# Side-chain swaps in a nanobody against antibiotic biosynthesis monooxygenase

The target is antibiotic biosynthesis monooxygenase from Haloarculaceae: MYLVTFEFVQERVDDEWRALNDRVQEAAESNPAYAGRDVWHRGDRTLVAYRWETAEGLQRFREHPVHREAKARYEEWYGGFEVTIAEVLTEYGDGGLDGEE

The starting nanobody, numbered sequentially along its chain, is: QVQLVESGGGLVQPGGSLRLSCAASGIIIRIRTMGWYRQAPGKQRELVARSSSDGRIKYADSVKGRFTISRDNDKSTVYLQMNSLKPEDTAVYYCNIIYVKRGGEWPEESWGQGTQVTVSS

The two are predicted to dock like this:
Amino acid sequence: MYLVTFEFVQERVDDEWRALNDRVQEAAESNPAYAGRDVWHRGDRTLVAYRWETAEGLQRFREHPVHREAKARYEEWYGGFEVTIAEVLTEYGDGGLDGEE
Amino acid sequence: QVQLVESGGGLVQPGGSLRLSCAASGIIIRIRTMGWYRQAPGKQRELVARSSSDGRIKYADSVKGRFTISRDNDKSTVYLQMNSLKPEDTAVYYCNIIYVKRGGEWPEESWGQGTQVTVSS
């Protein structure tokens, strides 16, 4: 399990960004190693936490043409960003965040 | 519901000054990116000044040294002080804010109605 965080400051939101962001999320969601995302906000900061089951799947996403386009064009919309890529050593909880099924 | 209302536009001679105000309601501006944009007839809307919550400010090259963006978080208002105005500054000026709507996952923009600035001799 890999945890990847992408933190950024959003400076513009237009239809082109919305379309590109939708394509990025679709590329992630269709990847067999995709294990979800959480999106958090603090003011003008957005943090996206992606989970990937395998390093190979994460690498395929990073090499995906839509991801490469987004990376090349980020300055059109973002004022700064930071990426962290980590291997998950352990996860634990009480199940209280899983919701009721 | 987020609402932005610009004011302070008008007719001014070259070299004059104007101060634009953008009053926000339905949102806390202290933690948000806000900006001023302008659109002249037949042209695309362009950035004039942007202020982020961490104090970073960006100006268009054409206005650097003449225009100043500032905030009053207690009044939920952002300002644009425009000095040494030129005929090329003639445009409708729009305020915008970037935020996440209730229940939304991704950022959105909201715009004011605009205020006209006309610089002519």
């Amino acid at each position: 399990m890999y945890l990847v965080t992408f933190e950024f400051v959003q400076e513009r939101v237009d239809d082109e960004w919305r379309a590109l962001n939708d394509r990025v999320q679709e590329a992630a969601e269709s990847n067999p190693a995709y294990a979800g995302r959480d999106v958090w906000h603090r003011g003008d900061r957005t943090l996206v936490a992606y989970r990937w089951e395998t390093a190979e799947g994460l690498q395929r996403f990073r090499e995906h043409p839509v991801h490469r386009e987004a990376k090349a064009r980020y300055e059109e919309w973002y004022g700064g960003f930071e990426v962290t890529i980590a291997e998950v050593l352990t996860e634990y909880g009480d199940g209280g965040l899983d919701g009721e099924e | 519901q987020v609402q932005l209302v610009e004011s302070g536009g008008g007719l001014v001679q070259p070299g004059g000054s104007l101060r634009l105000s953008c009053a926000a309601s339905g949102i806390i501006i202290r933690i948000r990116t806000m900006g001023w944009y302008r659109q002249a007839p037949g042209k695309q809307r362009e950035l004039v000044a942007r202020s982020s919550s961490d104090g970073r400010i960006k100006y268009a090259d054409s206005v650097k040294g003449r225009f100043t963006i500032s905030r009053d978080n207690d009044k939920s208002t952002v300002y644009l002080q425009m000095n040494s105005l030129k005929p090329e500054d003639t445009a409708v000026y729009y305020c915008n804010i970037i935020y996440v709507k209730r229940g939304g996952e991704w950022p959105e923009e909201s715009w004011g109605q605009g205020t006209q600035v006309t610089v002519s001799s």

All structures and binding effects here are model predictions, and experiments might show something different.

## Step 1: Ile31 to Tyr, Glu108 to Phe, Glu109 to Tyr

The starting nanobody is the reference, the best design so far, on which swaps are made. Its Ile31, in CDR1, rests on target Gly43 and shares a backbone hydrogen bond with Asp44. In CDR3, Glu108 grazes target Val13, while Glu109 forms a salt bridge with Arg12 and hydrogen-bonds to the Val13 backbone.

The variant scores far below the reference, with no reliable pose. Losing the charge partner of target Arg12 is one plausible cost, and the added aromatic bulk is another.

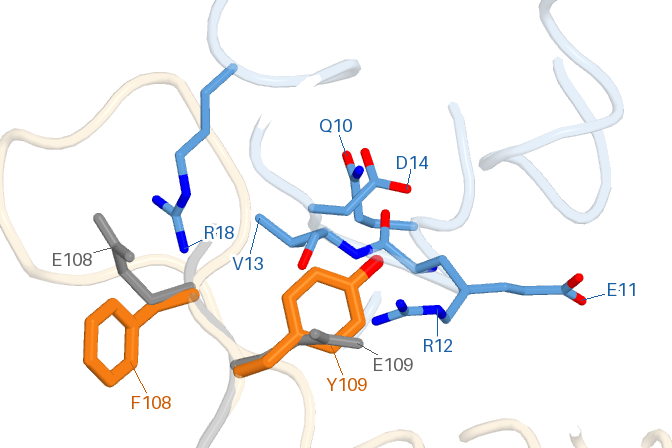
Glu109 to Tyr and Glu108 to Phe, overlaid on the reference near target Arg12 and Val13, with old side chains gray, new ones orange and target residues blue. In every panel, a dashed line is a polar contact in that particular model; some don't hold up in repeat predictions, and the text doesn't count them.

## Step 2: Ser52 to Gly, Pro107 to Arg

Ser52, in CDR2, only brushes target Asp44. Pro107, in CDR3, lies against target Gln10 and His41.

The modelled interface deteriorates sharply, and the nanobody finds no convincing placement. Both swaps allow more backbone freedom, which might unsettle these loops, but there are no contacts to check that against.

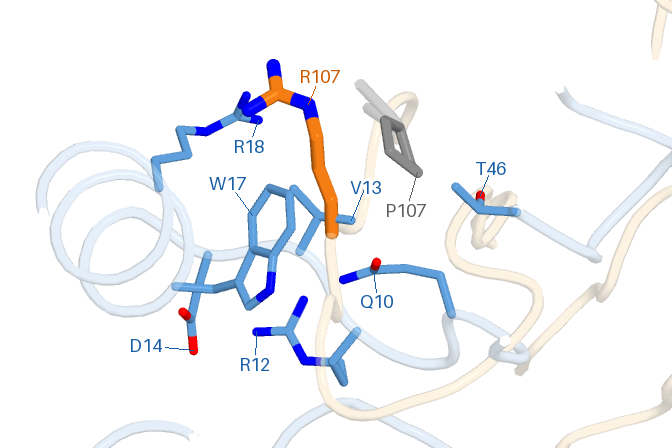
Pro107 to Arg, overlaid on the reference near target Gln10, Trp17 and Thr46.

## Step 3: Thr33 to Ser, Ile98 to Arg, Val100 to Ile

Thr33, in CDR1, hydrogen-bonds to target Asp44. In CDR3, Ile98 sits against target Gln10, Glu11 and Arg12, and Val100 against His41.

This combination comes out far behind in the prediction, its pose uncertain. A long, positive side chain at 98 may be hard to fit beside target Arg12, though the other swaps could contribute.

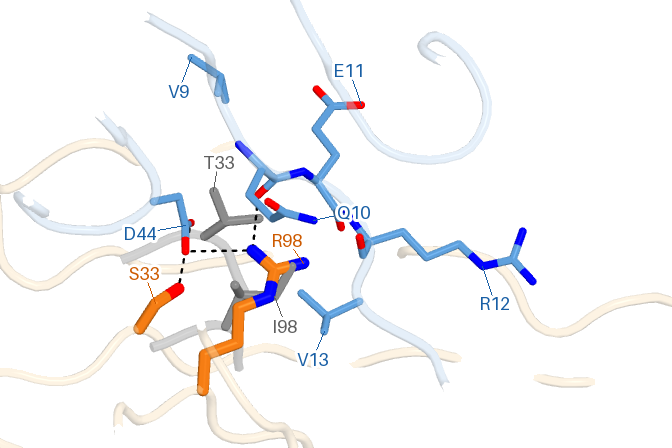
Ile98 to Arg and Thr33 to Ser, with target Gln10, Glu11, Arg12 and Asp44.

## Step 4: Arg50 to His, Pro107 to Glu

Arg50, in CDR2, makes a salt bridge with target Glu11, and Pro107 contacts target Gln10 and His41.

In silico, the pair underperforms badly and yields no dependable pose. Histidine is shorter than arginine and mostly neutral, so it probably cannot keep the bridge. The new glutamate also brings negative charge toward an already acidic target.

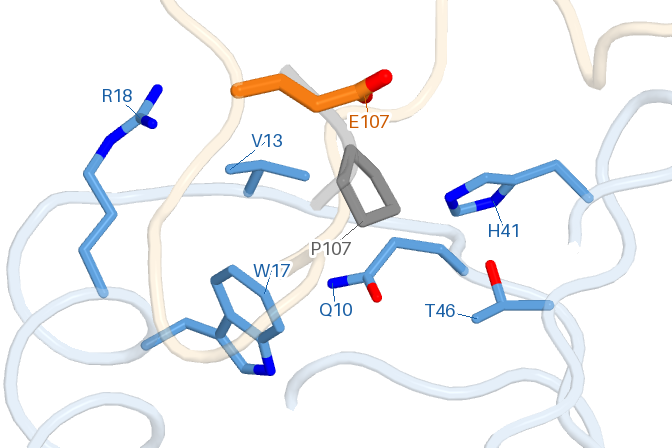
Pro107 to Glu, overlaid on the reference near target Gln10, His41 and Thr46.

## Step 5: Ser53 to Ala, Ile98 to Phe, Pro107 to Val

Ser53, in CDR2, hydrogen-bonds to target Asp44 through both backbone and side chain. Ile98 covers target Gln10 to Arg12, and Pro107 meets Gln10 and His41.

The result scores well below the reference, without a trustworthy pose. Alanine lacks the hydroxyl that engages target Asp44, and phenylalanine may crowd the Gln10 to Arg12 stretch.

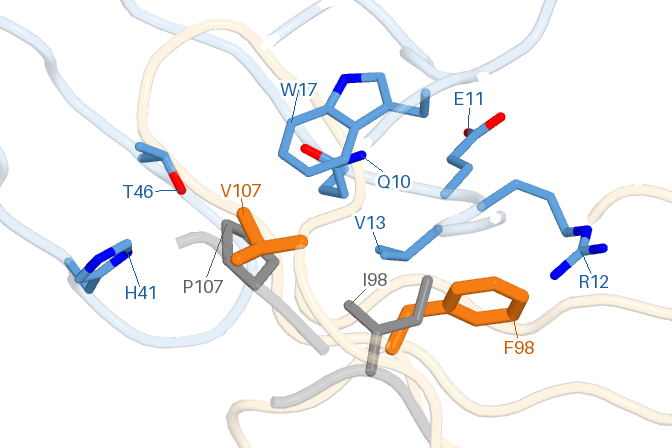
Ile98 to Phe and Pro107 to Val, overlaid on the reference near target Gln10, Arg12 and His41.

## Step 6: Thr33 to Ile, Pro107 to Ala

Thr33 supplies a hydrogen bond to target Asp44, while Pro107 leans on target Gln10 and His41.

The prediction comes out about level, so the reference stays. Ile33 rests on target Glu11, and Ala107 makes only faint contact. Binder Ile31 loses its hold, but neighboring Arg32 now hydrogen-bonds to target His41 and the Gly43 backbone, which may offset the losses. Proline is evidently not essential at 107.

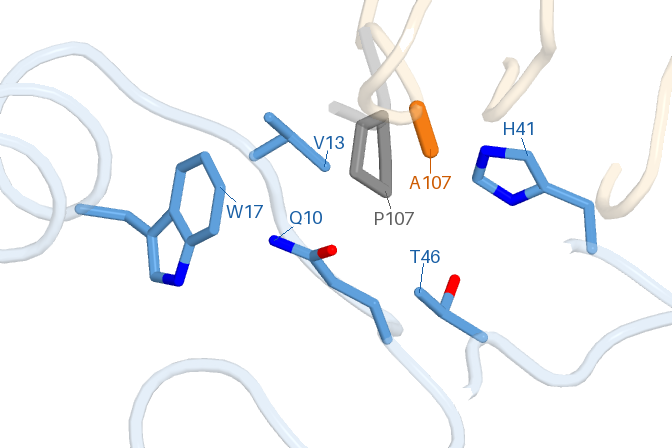
Pro107 to Ala, with target Gln10, Val13 and His41.

## Step 7: Ile98 to Phe, Pro107 to Val, Glu109 to Gly

Ile98 and Pro107 both touch target Gln10, and Glu109 holds target Arg12 and Val13.

The variant falls far behind in the prediction, and its placement is unresolved. Glycine removes the salt bridge to target Arg12. However, Phe98 and Val107 also appear in step 5, so that shared pair is equally suspect.

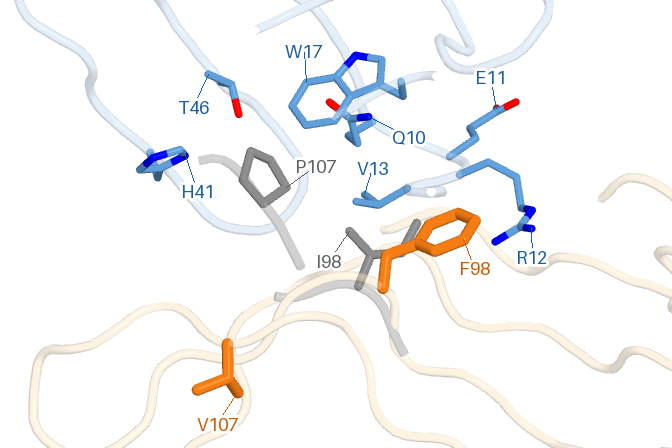
Ile98 to Phe and Pro107 to Val, overlaid on the reference beside target Glu11, Arg12 and His41.

## Step 8: Ile31 to Ser, Ile98 to Val

Ile31 touches target Gly43 and bonds to the Asp44 backbone. Ile98 spans target Gln10, Glu11 and Arg12.

The modelled interface improves, and this variant becomes the reference. Ser31 keeps the backbone bond, while Val98 retains target Gln10 and Glu11 but releases Arg12. No new contact explains the gain. Smaller side chains may simply seat more easily, consistent with the earlier setbacks involving larger ones at both positions.

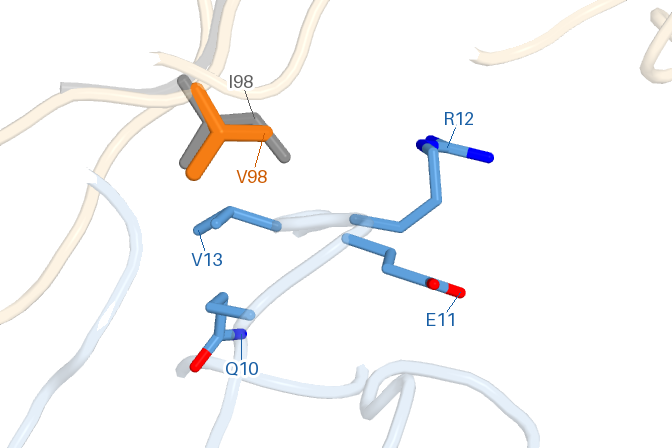
Ile98 to Val, with target Gln10, Glu11 and Arg12.

## Step 9: Thr33 to Asn, Ser52 to Gly

Thr33 hydrogen-bonds to target Asp44, and Ser52 skims target Glu11 and Asp44.

The pair outperforms the reference in silico, and both swaps are carried forward. Asn33 keeps the hydrogen bond and also lies against target Asp44, as binder Ser53 now does. Binder Arg50 trades its salt bridge for a bond to the target Glu11 backbone, and binder Lys58 comes into contact with Glu11. Gly52 hardly touches the target, but it may make room for a closer fit around Asp44.

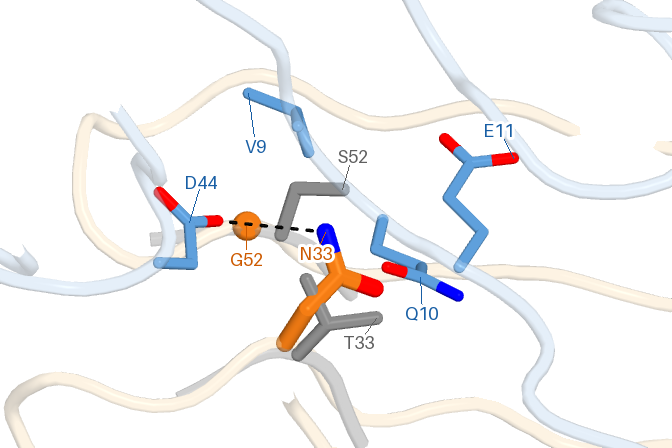
Thr33 to Asn and Ser52 to Gly, with target Glu11 and Asp44.

## Step 10: Arg32 to Gln, Asp54 to Glu, Pro107 to Arg

Arg32, in CDR1, lightly touches target Gly43 and Asp44. Asp54, in CDR2, forms a salt bridge with target Arg45, and Pro107 still rests on Gln10 and His41.

This variant scores above the reference and replaces it. Gln32 stays peripheral, and the longer Glu54 pairs with target Arg42 instead. Arg107 lies along target His41 and Asp44, hydrogen-bonding to Thr46 and the backbones of Gly43 and Arg45. Arginine's hydrogen-bond donors suit this polar turn, although no swap is isolated here.

Gly52 and Arg107 are the very pair that fares poorly in step 2, so their value appears to depend on the surrounding residues.

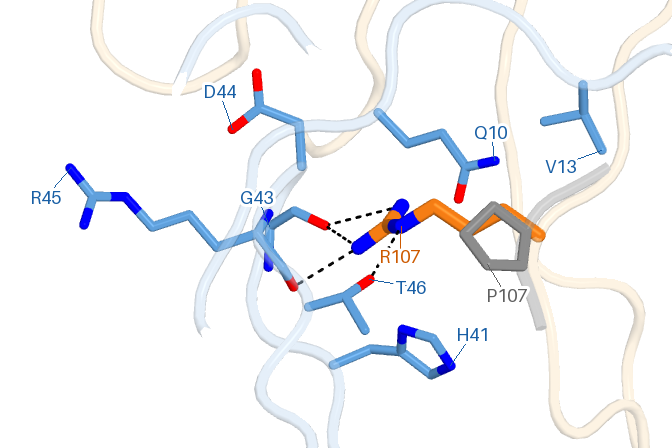
Pro107 to Arg, with target His41, Gly43, Asp44, Arg45 and Thr46.

## Step 11: Ser31 to Ile, Asn96 to Ile, Glu109 to Asp

Ser31 now touches target Gly43 as well as bonding to the Asp44 backbone. Asn96, in CDR3, grazes target Glu11, and Glu109 links Arg12 with the Val13 backbone.

The modelled interface deteriorates severely, leaving no credible pose. Aspartate keeps the charge but may be too short to reach both partners. Restored bulk at 31 and lost polarity at 96 could also matter.

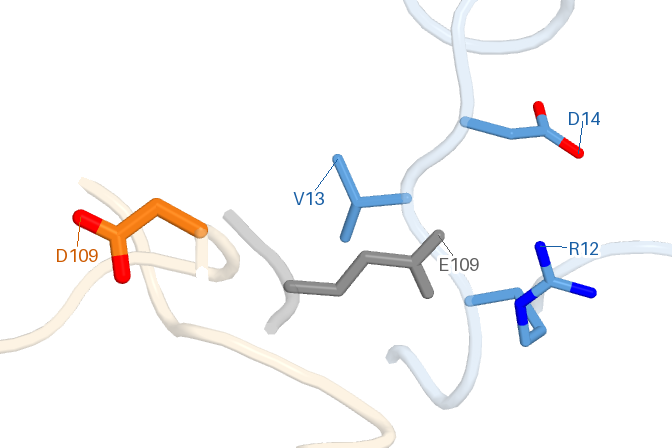
Glu109 to Asp, overlaid on the reference near target Arg12, Val13 and Asp14.

## Step 12: Val100 to Ala, Arg107 to Phe

Val100 contacts target His41, and Arg107 bonds to the target turn from Gly43 to Thr46.

These swaps come out far behind in the prediction. Ala100 still reaches target His41. Phe107 nestles among target Phe8, Gln10, Val13, Trp17, His41 and Thr46, but its ring cannot make arginine's hydrogen bonds. Broad packing seems a poor substitute for them.

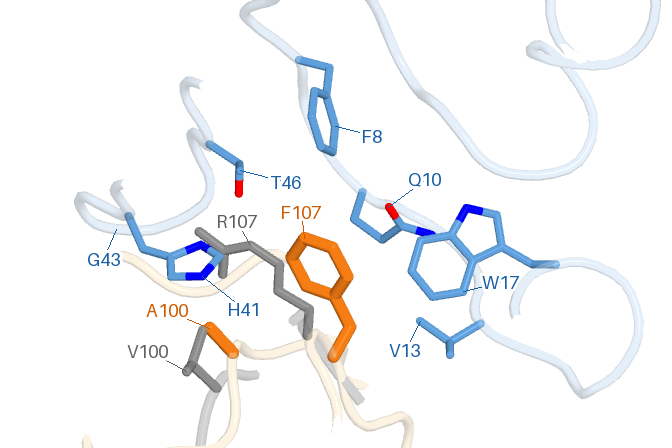
Arg107 to Phe and Val100 to Ala, with target Phe8, Trp17, His41 and Thr46.

## Step 13: Arg50 to Thr, Arg107 to Ile

Arg50 lies on target Glu11 and bonds to its backbone, while Arg107 holds the turn around target Asp44.

The variant underperforms by a wide margin in silico. Thr50 scarcely reaches target Glu11, and Ile107 shifts toward Gln10, Val13 and Arg18. Binder Asn33 and Ser53 each lose a hydrogen bond to target Asp44. New contacts around target Val9 to Glu11 apparently do not compensate for the loosened turn.

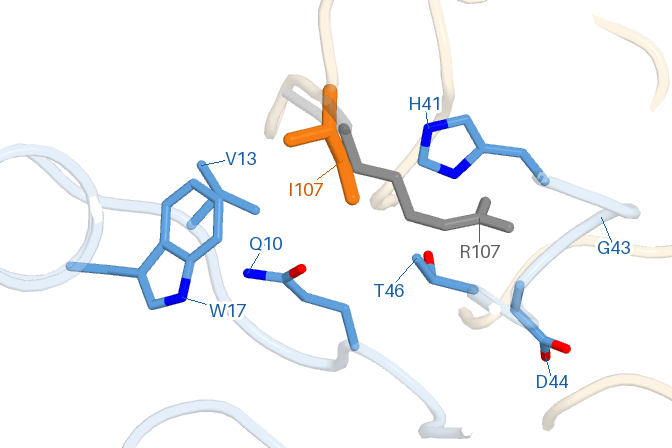
Arg107 to Ile, with target Gln10, Val13 and Asp44.

## Step 14: Arg50 to Lys, Ser53 to Lys, Glu54 to Phe

Arg50 engages target Glu11, Ser53 hydrogen-bonds closely with Asp44, and Glu54 pairs with Arg42.

Together the swaps score far below the reference. Lys50 keeps the bond to the target Glu11 backbone, and Phe54 spreads over target Arg42, Gly43 and Arg45 without a salt bridge. Lys53 keeps only its backbone bond to target Asp44, and binder Asn33 lets go of that residue. Despite its opposite charge, lysine probably fits beside Asp44 less well than a small hydroxyl does.

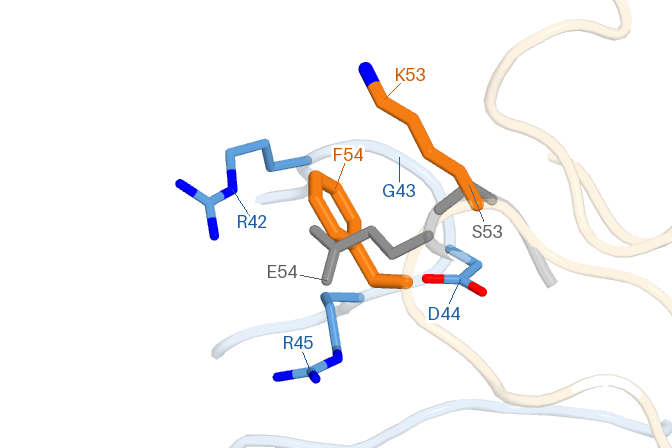
Ser53 to Lys and Glu54 to Phe, with target Arg42, Gly43, Asp44 and Arg45.

## Step 15: Glu54 to Phe, Arg56 to Met

Glu54 makes its salt bridge with target Arg42. Arg56, also in CDR2, has no lasting contact with the target.

The modelled interface deteriorates, though less than in step 14. Phe54 lies against target Arg42 and Arg45, and Met56 stays clear of the target. The lost charge pair is the likelier cause, suggesting that these arginines prefer an acid to a ring.

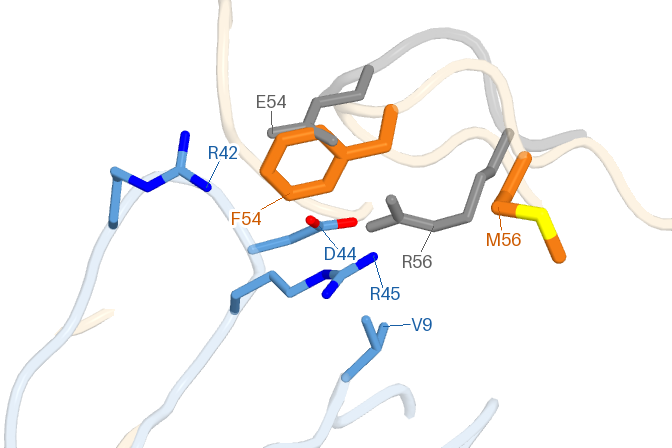
Glu54 to Phe and Arg56 to Met, with target Val9, Arg42 and Arg45.

## Step 16: Trp106 to Asp, Arg107 to Ile

Trp106, in CDR3, fills a site formed by target Trp17, Asn21, Arg37, Val39 and Val48. Arg107 bonds to the nearby target turn.

The prediction puts this variant far behind. Asp106 makes no stable contact, as expected of a small charged group at a largely nonpolar site. Ile107 again moves toward target Gln10 and Val13, and binder Ser53 loosens on target Asp44. Both swaps probably cost something, but their shares cannot be separated.

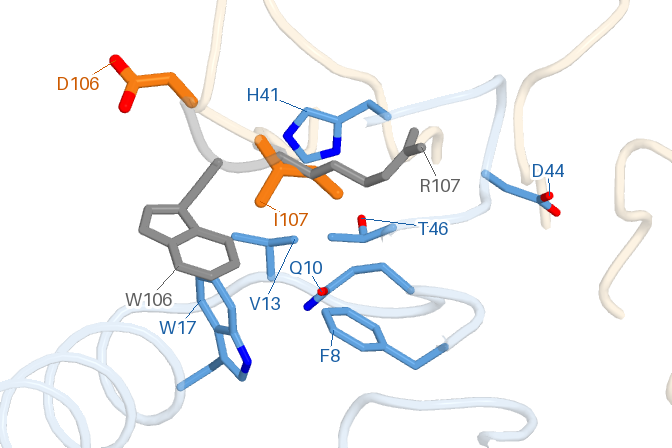
Arg107 to Ile and Trp106 to Asp, with target Phe8, Gln10, Val13 and Trp17.

## Step 17: Arg50 to Lys, Lys58 to Ile

Both CDR2 residues engage target Glu11, Arg50 through packing and a backbone hydrogen bond, Lys58 through a salt bridge.

The variant underperforms the reference in silico. Lys50 preserves the hydrogen bond, but Ile58 hardly meets target Glu11. Binder Asn33 leaves target Asp44 for Gln10 and Glu11. The loss likely reflects both the missing charge partner and the weaker hold on Asp44.

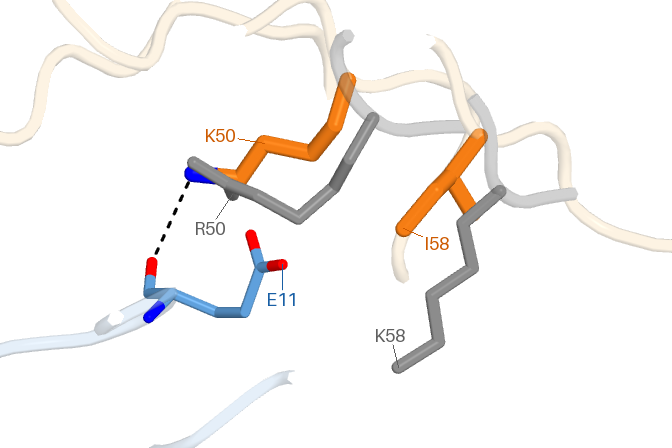
Arg50 to Lys and Lys58 to Ile, with target Glu11.

## Step 18: Asn33 to Gln, Glu105 to Lys, Arg107 to Leu

Asn33 hydrogen-bonds to target Asp44. Glu105, in CDR3, forms a salt bridge with target Arg37 and contacts Val39 and His41, while Arg107 bonds to the turn.

This set scores far below the reference. Gln33 and Leu107 still touch target Asp44 but lose their hydrogen bonds. Lys105 places a positive charge beside target Arg37, probably turning attraction into repulsion.

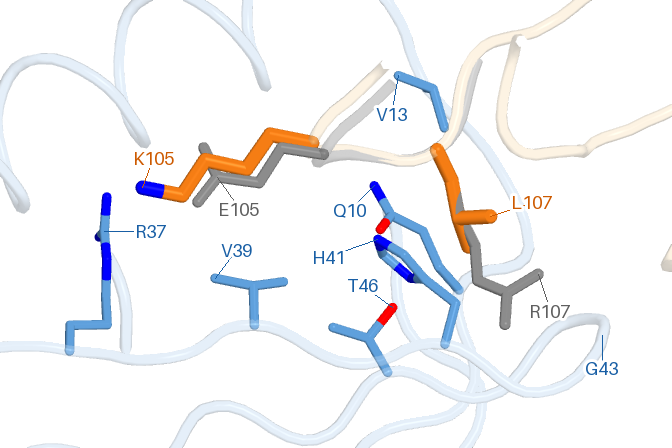
Arg107 to Leu and Glu105 to Lys, with target Arg37, Val39, His41 and Thr46.

## What this target wants from a binder

The best design is the reference from step 10, carrying Ser31, Gln32, Asn33, Gly52, Glu54, Val98 and Arg107. It scores far above the start, with a confidently predicted interface.

Its sequence is: QVQLVESGGGLVQPGGSLRLSCAASGIIIRSQNMGWYRQAPGKQRELVARSGSEGRIKYADSVKGRFTISRDNDKSTVYLQMNSLKPEDTAVYYCNIVYVKRGGEWREESWGQGTQVTVSS

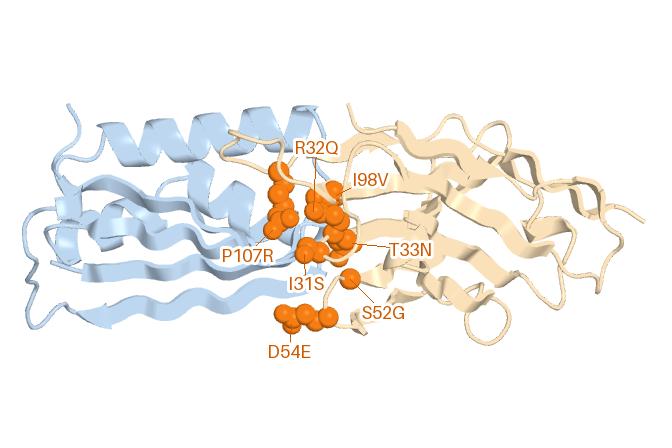
The whole final complex, with the target pale blue, the binder pale orange and side chains that differ from the start as orange spheres.

The predictions favor a close, polar fit around the target's Gly43 to Thr46 turn. Binder Asn33 and Ser53 hydrogen-bond to target Asp44, Ser31 adds a backbone bond, and Arg107 reaches the turn's backbone and Thr46. Small residues at binder positions 31, 52 and 98 appear to ease this fit.

The main nonpolar anchor is binder Trp106, by target Trp17, Val39 and Val48, supported by Val100 on target His41. Around it, the predictions favor complementary charges. Binder Glu54, Glu105 and Glu109 pair with target Arg42, Arg37 and Arg12, respectively, while binder Arg50 and Lys58 hold target Glu11. Framework Tyr37 and Trp111 of the binder also rest on target Arg12.

The predictions disfavor bulk at binder positions 31, 53 and 98, nonpolar replacements for Arg107, removal of Trp106, and lost or reversed charges at the salt bridges. Because every step combines swaps, these preferences are inferences, and each may depend on its neighbors.